Nanobody design against PTS fructose transporter subunit IIA

Target, PTS fructose transporter subunit IIA from Enterobacteriaceae: MAALTASCIDLNIQGNGAYSVLKQLATMALQNGFITDSHQFLQTLLLREKMHSTGFGSGVAVPHGKSACVKQPFVLFARKAQAIDWKASDGEDVNCWICLGVPQSGEEDQVKIIGTLCRKIIHQDFIHQLQQGDADQVLALLNQTLSS

Starting nanobody, numbered sequentially along its chain: QVQLQESGGGLVQAGGSLRLSCAASERLSRFKFMGWFRQGPGKEREFAAAINLALDYTYYADSVKGRFTISRDNDKNTVYLQMNSLKPDDTAVYYCAATRGRRRLSGVGPEEYEYWGQGTQVTVSS

Folding the sequences together gives this model.
Amino acid sequence: MAALTASCIDLNIQGNGAYSVLKQLATMALQNGFITDSHQFLQTLLLREKMHSTGFGSGVAVPHGKSACVKQPFVLFARKAQAIDWKASDGEDVNCWICLGVPQSGEEDQVKIIGTLCRKIIHQDFIHQLQQGDADQVLALLNQTLSS
Amino acid sequence: QVQLQESGGGLVQAGGSLRLSCAASERLSRFKFMGWFRQGPGKEREFAAAINLALDYTYYADSVKGRFTISRDNDKNTVYLQMNSLKPDDTAVYYCAATRGRRRLSGVGPEEYEYWGQGTQVTVSS
Repeated sequence: MAALTASCIDLNIQGNGAYSVLKQLATMALQNGFITDSHQFLQTLLLREKMHSTGFGSGVAVPHGKSACVKQPFVLFARKAQAIDWKASDGEDVNCWICLGVPQSGEEDQVKIIGTLCRKIIHQDFIHQLQQGDADQVLALLNQTLSS
Repeated sequence: QVQLQESGGGLVQAGGSLRLSCAASERLSRFKFMGWFRQGPGKEREFAAAINLALDYTYYADSVKGRFTISRDNDKNTVYLQMNSLKPDDTAVYYCAATRGRRRLSGVGPEEYEYWGQGTQVTVSS
């Protein structure tokens, strides 16, 4: 997986619902050249949320999907000032999204990346940095966490 | 309120296999983790396996890695524990547990789980 760049981070996304957030994430993936079809990737993200909300807790969700339109594994981060309902099991609204896309053959990469996130999200410092850091701080945090 | 019903326990010879089921009384999407704990004769209850249901990530105790597999079926509100290559040391009462995860949790500690089944006996004979 290539390192995240500044274009992978958006700390002020807009919208008032899951569809609009997921659409912005798919648009970011397309603009970064990670996917060939933003509509197809958006549908993948929507179907995944429908199976089980990716709201991990503490205001963080991890929308993710495996799709043929994904060229290589990628991660994006988005933050919103006003949290919105993501149906997280802890009852907390979500204002941070770590979005993961993998190619159709990328299940092992998906498992590795999600496992890494599961181990980090339990730490209050990690959550705080995602929620309060500026773009450079969040970028450095995610690259340190996810890059080998 | 929340009910967890285990099934699939029994007597099996060493080297054999069993599949445990845990049916929940509500949708699995209402839980962050579901897992299996076990208590052998004269021992404390110990972690065996768990799944983070939001992210589909699985956790295993070292003693069962490679032999046990946890999985889920959302349509049936059920989590499974496939137990292969069973050993006499696997003899225990197996408990299903679930939590909504209202705090940051590791997923492997029994104190983290709010809801528990009644247990199902697994006995592995030599």

All structures and outcomes here are computed, not measured, with each effect judged by comparing predicted interfaces.

1. What does L55W do in the nanobody's CDR2 loop? Result: The candidate ranks far worse than the starting design, which remains the template for further mutations. L55 rests against target V62 and C118, while the tryptophan version has no reliable predicted pose. The indole ring is probably too bulky for a hydrophobic spot that accommodates leucine.

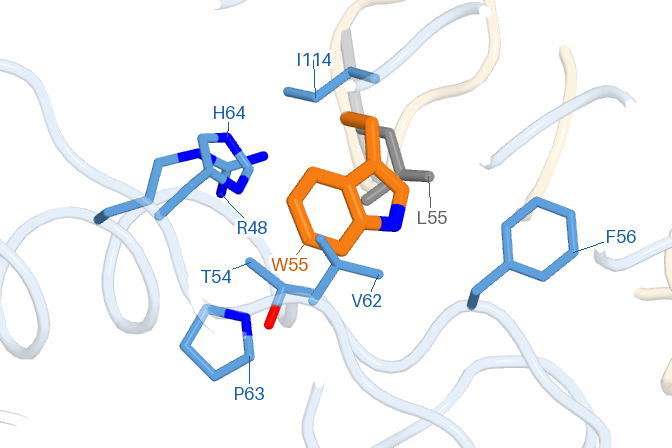
L55W is laid onto the template's pose near target F56, V62, H64 and I114, with the old side chain gray, the new one orange and target residues blue. Throughout, dashed lines are the polar contacts of just the one model drawn; only those that persist from model to model count as bonds in the text.

2. How does R102H in CDR3 fare? Result: It ranks lower than the template. Nanobody R102 only grazes target D90, yet with histidine the complex cannot be modelled confidently. Histidine is mostly neutral, so the cost may come from losing a positive charge near the aspartate.

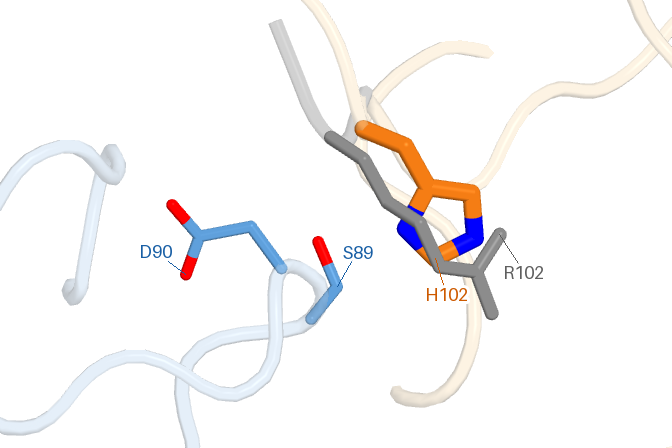
R102H is shown beside target S89 and D90.

3. What if CDR1 carries R30Y? Result: Predicted affinity decreases. Nanobody R30 makes only marginal contact with target S89, and the tyrosine candidate's placement is uncertain. So faint a contact does not explain the loss.

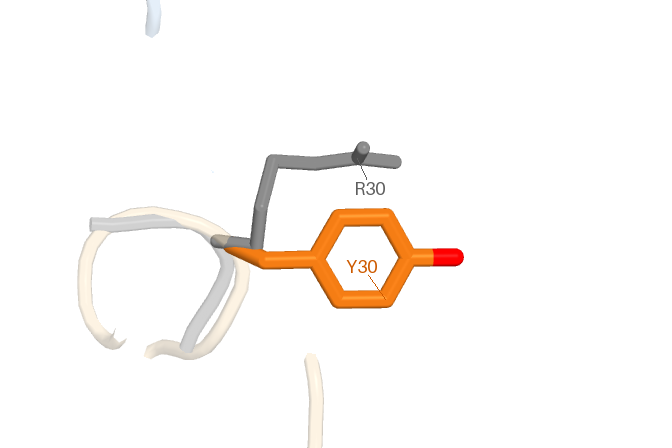
R30Y is shown with no target residue close enough to draw.

4. What follows from exchanging one ring for another with Y57H in CDR2? Result: The mutation is predicted to weaken binding greatly. Y57 lies against target G115 and C118, and no dependable pose emerges with histidine. Glycine leaves the helix surface open to a broad ring, which the smaller, more polar imidazole may cover poorly.

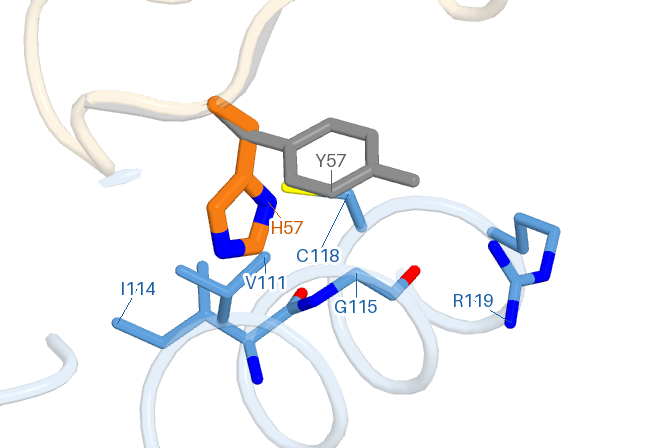
Y57H is overlaid on the template's pose near target I114, G115, C118 and R119.

5. How does R100Y in CDR3 compare with the template? Result: It ranks much lower. Nanobody R100 has a backbone hydrogen bond to target S89, whereas the candidate cannot be placed reliably. Tyrosine could in principle keep that bond, so the contact alone does not account for the drop.

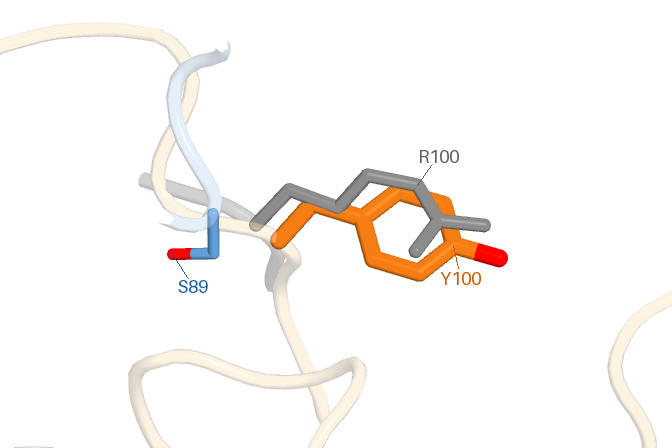
R100Y is shown next to target S89.

6. What happens when A54K puts a long, charged side chain in CDR2? Result: Predicted affinity decreases sharply. A54 hydrogen-bonds through its backbone to target R48 and nestles against target T54; with lysine, the pose is unresolved. A site that suits a methyl group likely lacks room for lysine, whose charge may also be unwelcome near that arginine.

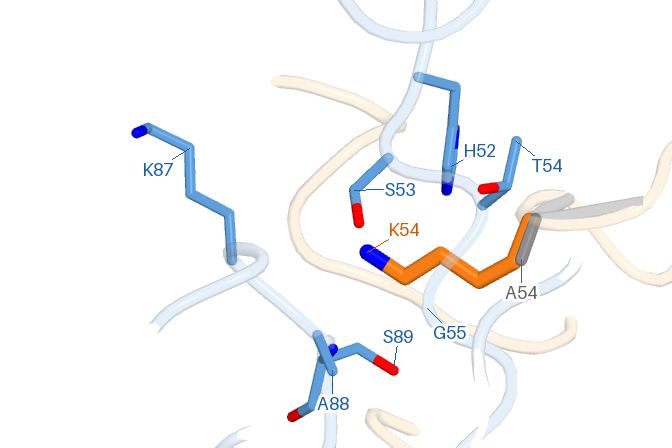
A54K is laid onto the template's pose among target H52, S53, T54, G55 and S89.

7. What is the effect of N52K, also in CDR2? Result: The candidate ranks far worse. Nanobody N52 brushes target F56 and C118, and lysine yields no trustworthy pose. Extra length and charge may be hard to accommodate beside these largely nonpolar residues.

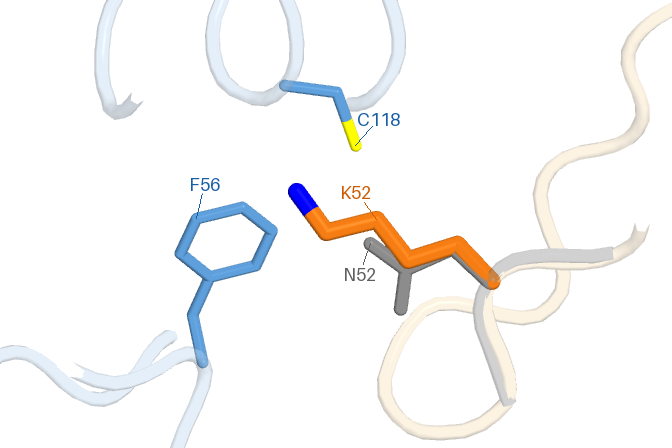
N52K is overlaid on the template's pose beside target F56 and C118.

8. Does it matter which basic residue CDR3 carries, as in R102K? Result: The candidate ranks better and becomes the template. Like arginine, lysine makes only glancing contact with target D90, so the contacts do not explain the gain. Taken with R102H, it suggests that positive charge is useful here and that lysine's smaller tip fits more easily.

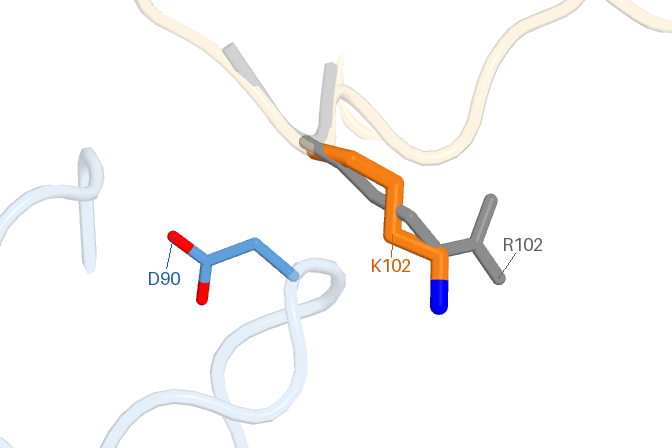
R102K is shown with target D90.

9. What does L105Y in CDR3 do to this template? Result: Binding is predicted to weaken substantially. Nanobody L105 scarcely reaches target I122, and the tyrosine version has no convincing pose. That slight contact leaves the size of the loss unexplained, though a change in loop shape is possible.

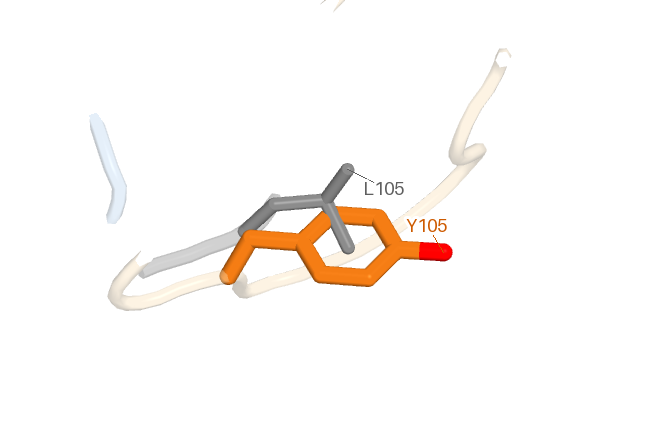
L105Y is shown without target residues, as none lies near enough to draw.

10. How does the interface respond to R104W in CDR3? Result: The candidate ranks lower. R104 hydrogen-bonds to target S58 and leans on target I122 and Q124. Tryptophan keeps that packing and adds target H123 but gives up the hydrogen bond. Elsewhere, nanobody K32 gains packing with target F56, and nanobody Y57 a hydrogen bond to target R119. However, nanobody F31 loses its backbone hydrogen bond to target H52, and nanobody L55 its packing with target F56 and I114. These losses plausibly outweigh the gains.

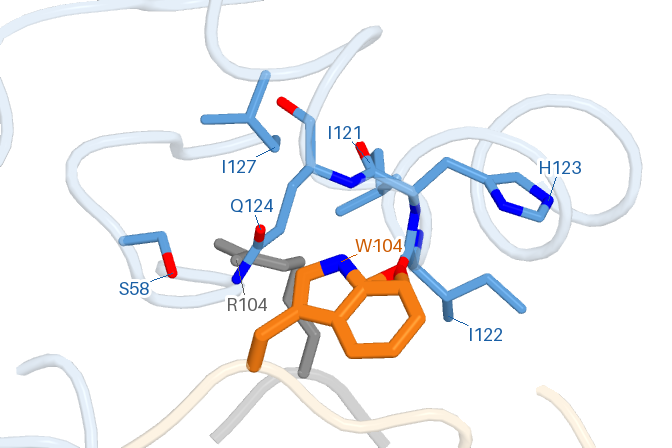
R104W is shown near target S58, I122, H123 and Q124.

11. What comes of removing a charge from CDR1 with K32L? Result: Predicted affinity increases, and K32L joins R102K in the template. Lysine hydrogen-bonds to the backbone of target F56, whereas leucine packs against that residue. The backbone hydrogen bond to target S89 survives, although nanobody R104 loses its packing with target Q124. Nonpolar contact with the phenylalanine appears to be worth more than the lysine's polar bond.

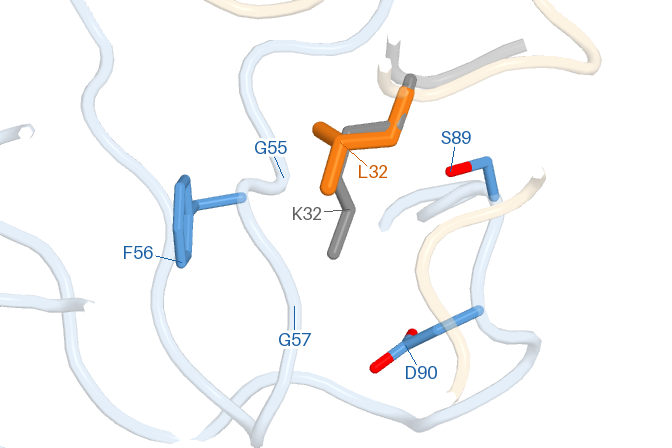
K32L is shown with target G55, F56, G57, S89 and D90.

12. What does adding a hydroxyl through A54S do in CDR2? Result: The candidate ranks worse. Serine keeps the backbone hydrogen bond to target R48 and trades alanine's packing against target T54 for hydrogen bonds to the backbone of target S53 and G55. Meanwhile, target H52 loses its bond to the nanobody's F31 backbone and its packing with nanobody L53, and the salt bridge from nanobody D56 to target R48 disappears. Satisfying the hydroxyl may shift the loop at its neighbours' expense.

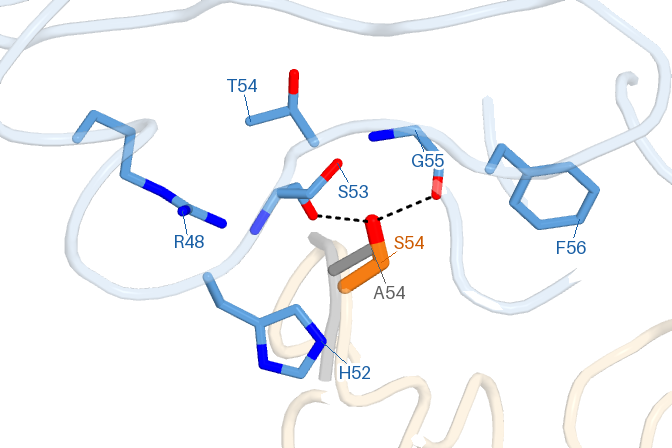
A54S is shown among target R48, H52, S53, T54 and G55.

13. Where does L55H in CDR2 rank? Result: It ranks far lower than the template. Leucine sits against target V62, I114 and C118, while histidine leaves the binding geometry in doubt. Since tryptophan also fares badly, this patch seems to prefer a branched aliphatic side chain to a rigid ring bearing polar nitrogen.

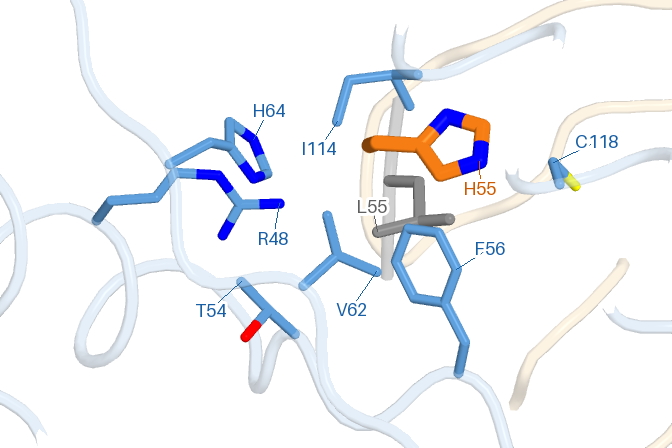
L55H is shown near target F56, V62, H64, I114 and C118.

14. What about L53R in the same loop? Result: A large decrease in affinity is predicted. Nanobody L53 packs against target H52, and the arginine candidate cannot be positioned with confidence. A long, charged side chain is probably a poor substitute for leucine's compact nonpolar surface against that histidine.

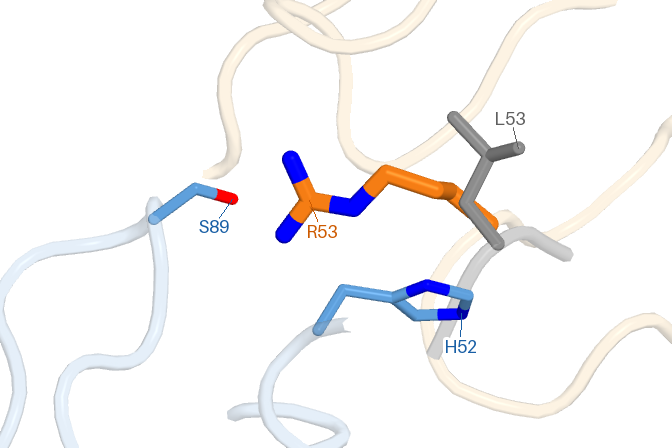
L53R is shown beside target H52 and S89.

15. What changes when S29Q lengthens a polar side chain in CDR1? Result: The mutation is predicted to strengthen binding and is carried into the template. Serine only skims target H52 and S89. Glutamine hydrogen-bonds to the backbone of target M51 and lies against target H52, so its added reach likely turns a marginal position into a useful one.

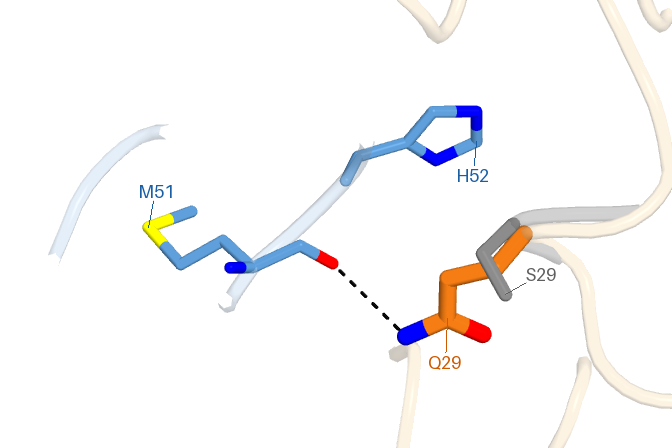
S29Q is shown with target M51 and H52.

16. How does A54S behave with Q29 now in the template? Result: It ranks worse, so alanine stays. Serine retains the backbone bond to target R48 and replaces packing against target T54 with hydrogen bonds to the backbone of target S53, T54 and G55. Nanobody L53 exchanges packing with target H52 for a backbone hydrogen bond to it, and nanobody L55 gains contact with target T54. Nanobody Y57 gains a hydrogen bond to target R119 but loses packing with target I114, and nanobody F31 again loses its bond to target H52. In both serine candidates, new polar bonds seem not to repay the disturbed fit.

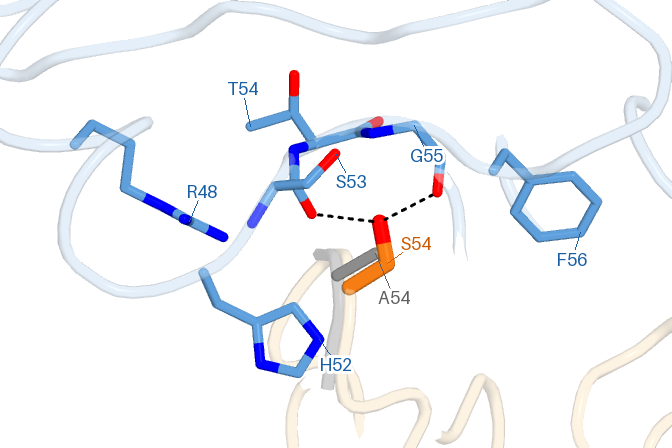
A54S is shown near target R48, H52, S53, T54, G55 and F56.

The best design is candidate 15, which carries S29Q/K32L/R102K, ranks far higher than the starting nanobody and has a confidently predicted interface.

Its sequence: QVQLQESGGGLVQAGGSLRLSCAASERLQRFLFMGWFRQGPGKEREFAAAINLALDYTYYADSVKGRFTISRDNDKNTVYLQMNSLKPDDTAVYYCAATRGKRRLSGVGPEEYEYWGQGTQVTVSS

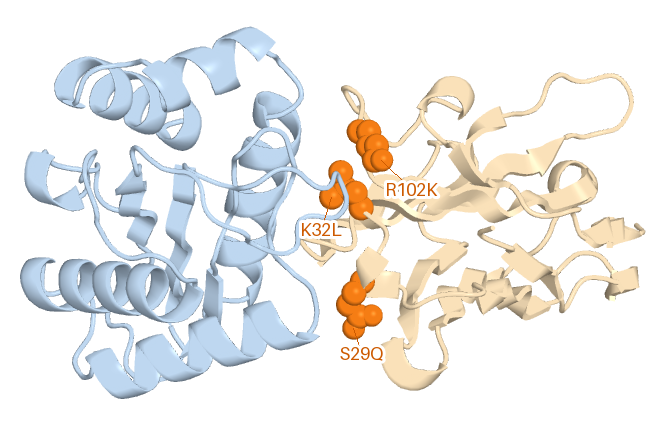
The whole final complex is shown with the target pale blue, the nanobody pale orange and the side chains that differ from the start as orange spheres.

What does this target want from a binder? The predictions favor a closely fitting, largely nonpolar CDR2: L53 against target H52, a small A54 against target T54, an aliphatic L55 against target V62 and I114, and the broad ring of Y57 over target I114, G115 and C118. In CDR1 they favor leucine at 32 against target F56, and a glutamine at 29 long enough to reach target M51 and H52. In CDR3 they favor basic side chains: R100 at target S89 and D90, K102, which packs against target D90 in the final model, and R104 at target I122.

The modelled interface also includes a salt bridge from nanobody D56 to target R48, hydrogen bonds from the nanobody's F31 backbone and framework R72 to target H52, and another from framework N74 to the backbone of target M51, though no mutation tests these positions.

The predictions disfavor long positive side chains at nanobody positions 52 to 54, serine at 54, tryptophan or histidine at 55, and histidine at 57. They also disfavor the aromatic replacements tried at 30, 100, 102, 104 and 105, even where the original residue hardly meets the target. An added hydrogen bond appears most useful when it leaves the surrounding contacts intact, especially those at target H52.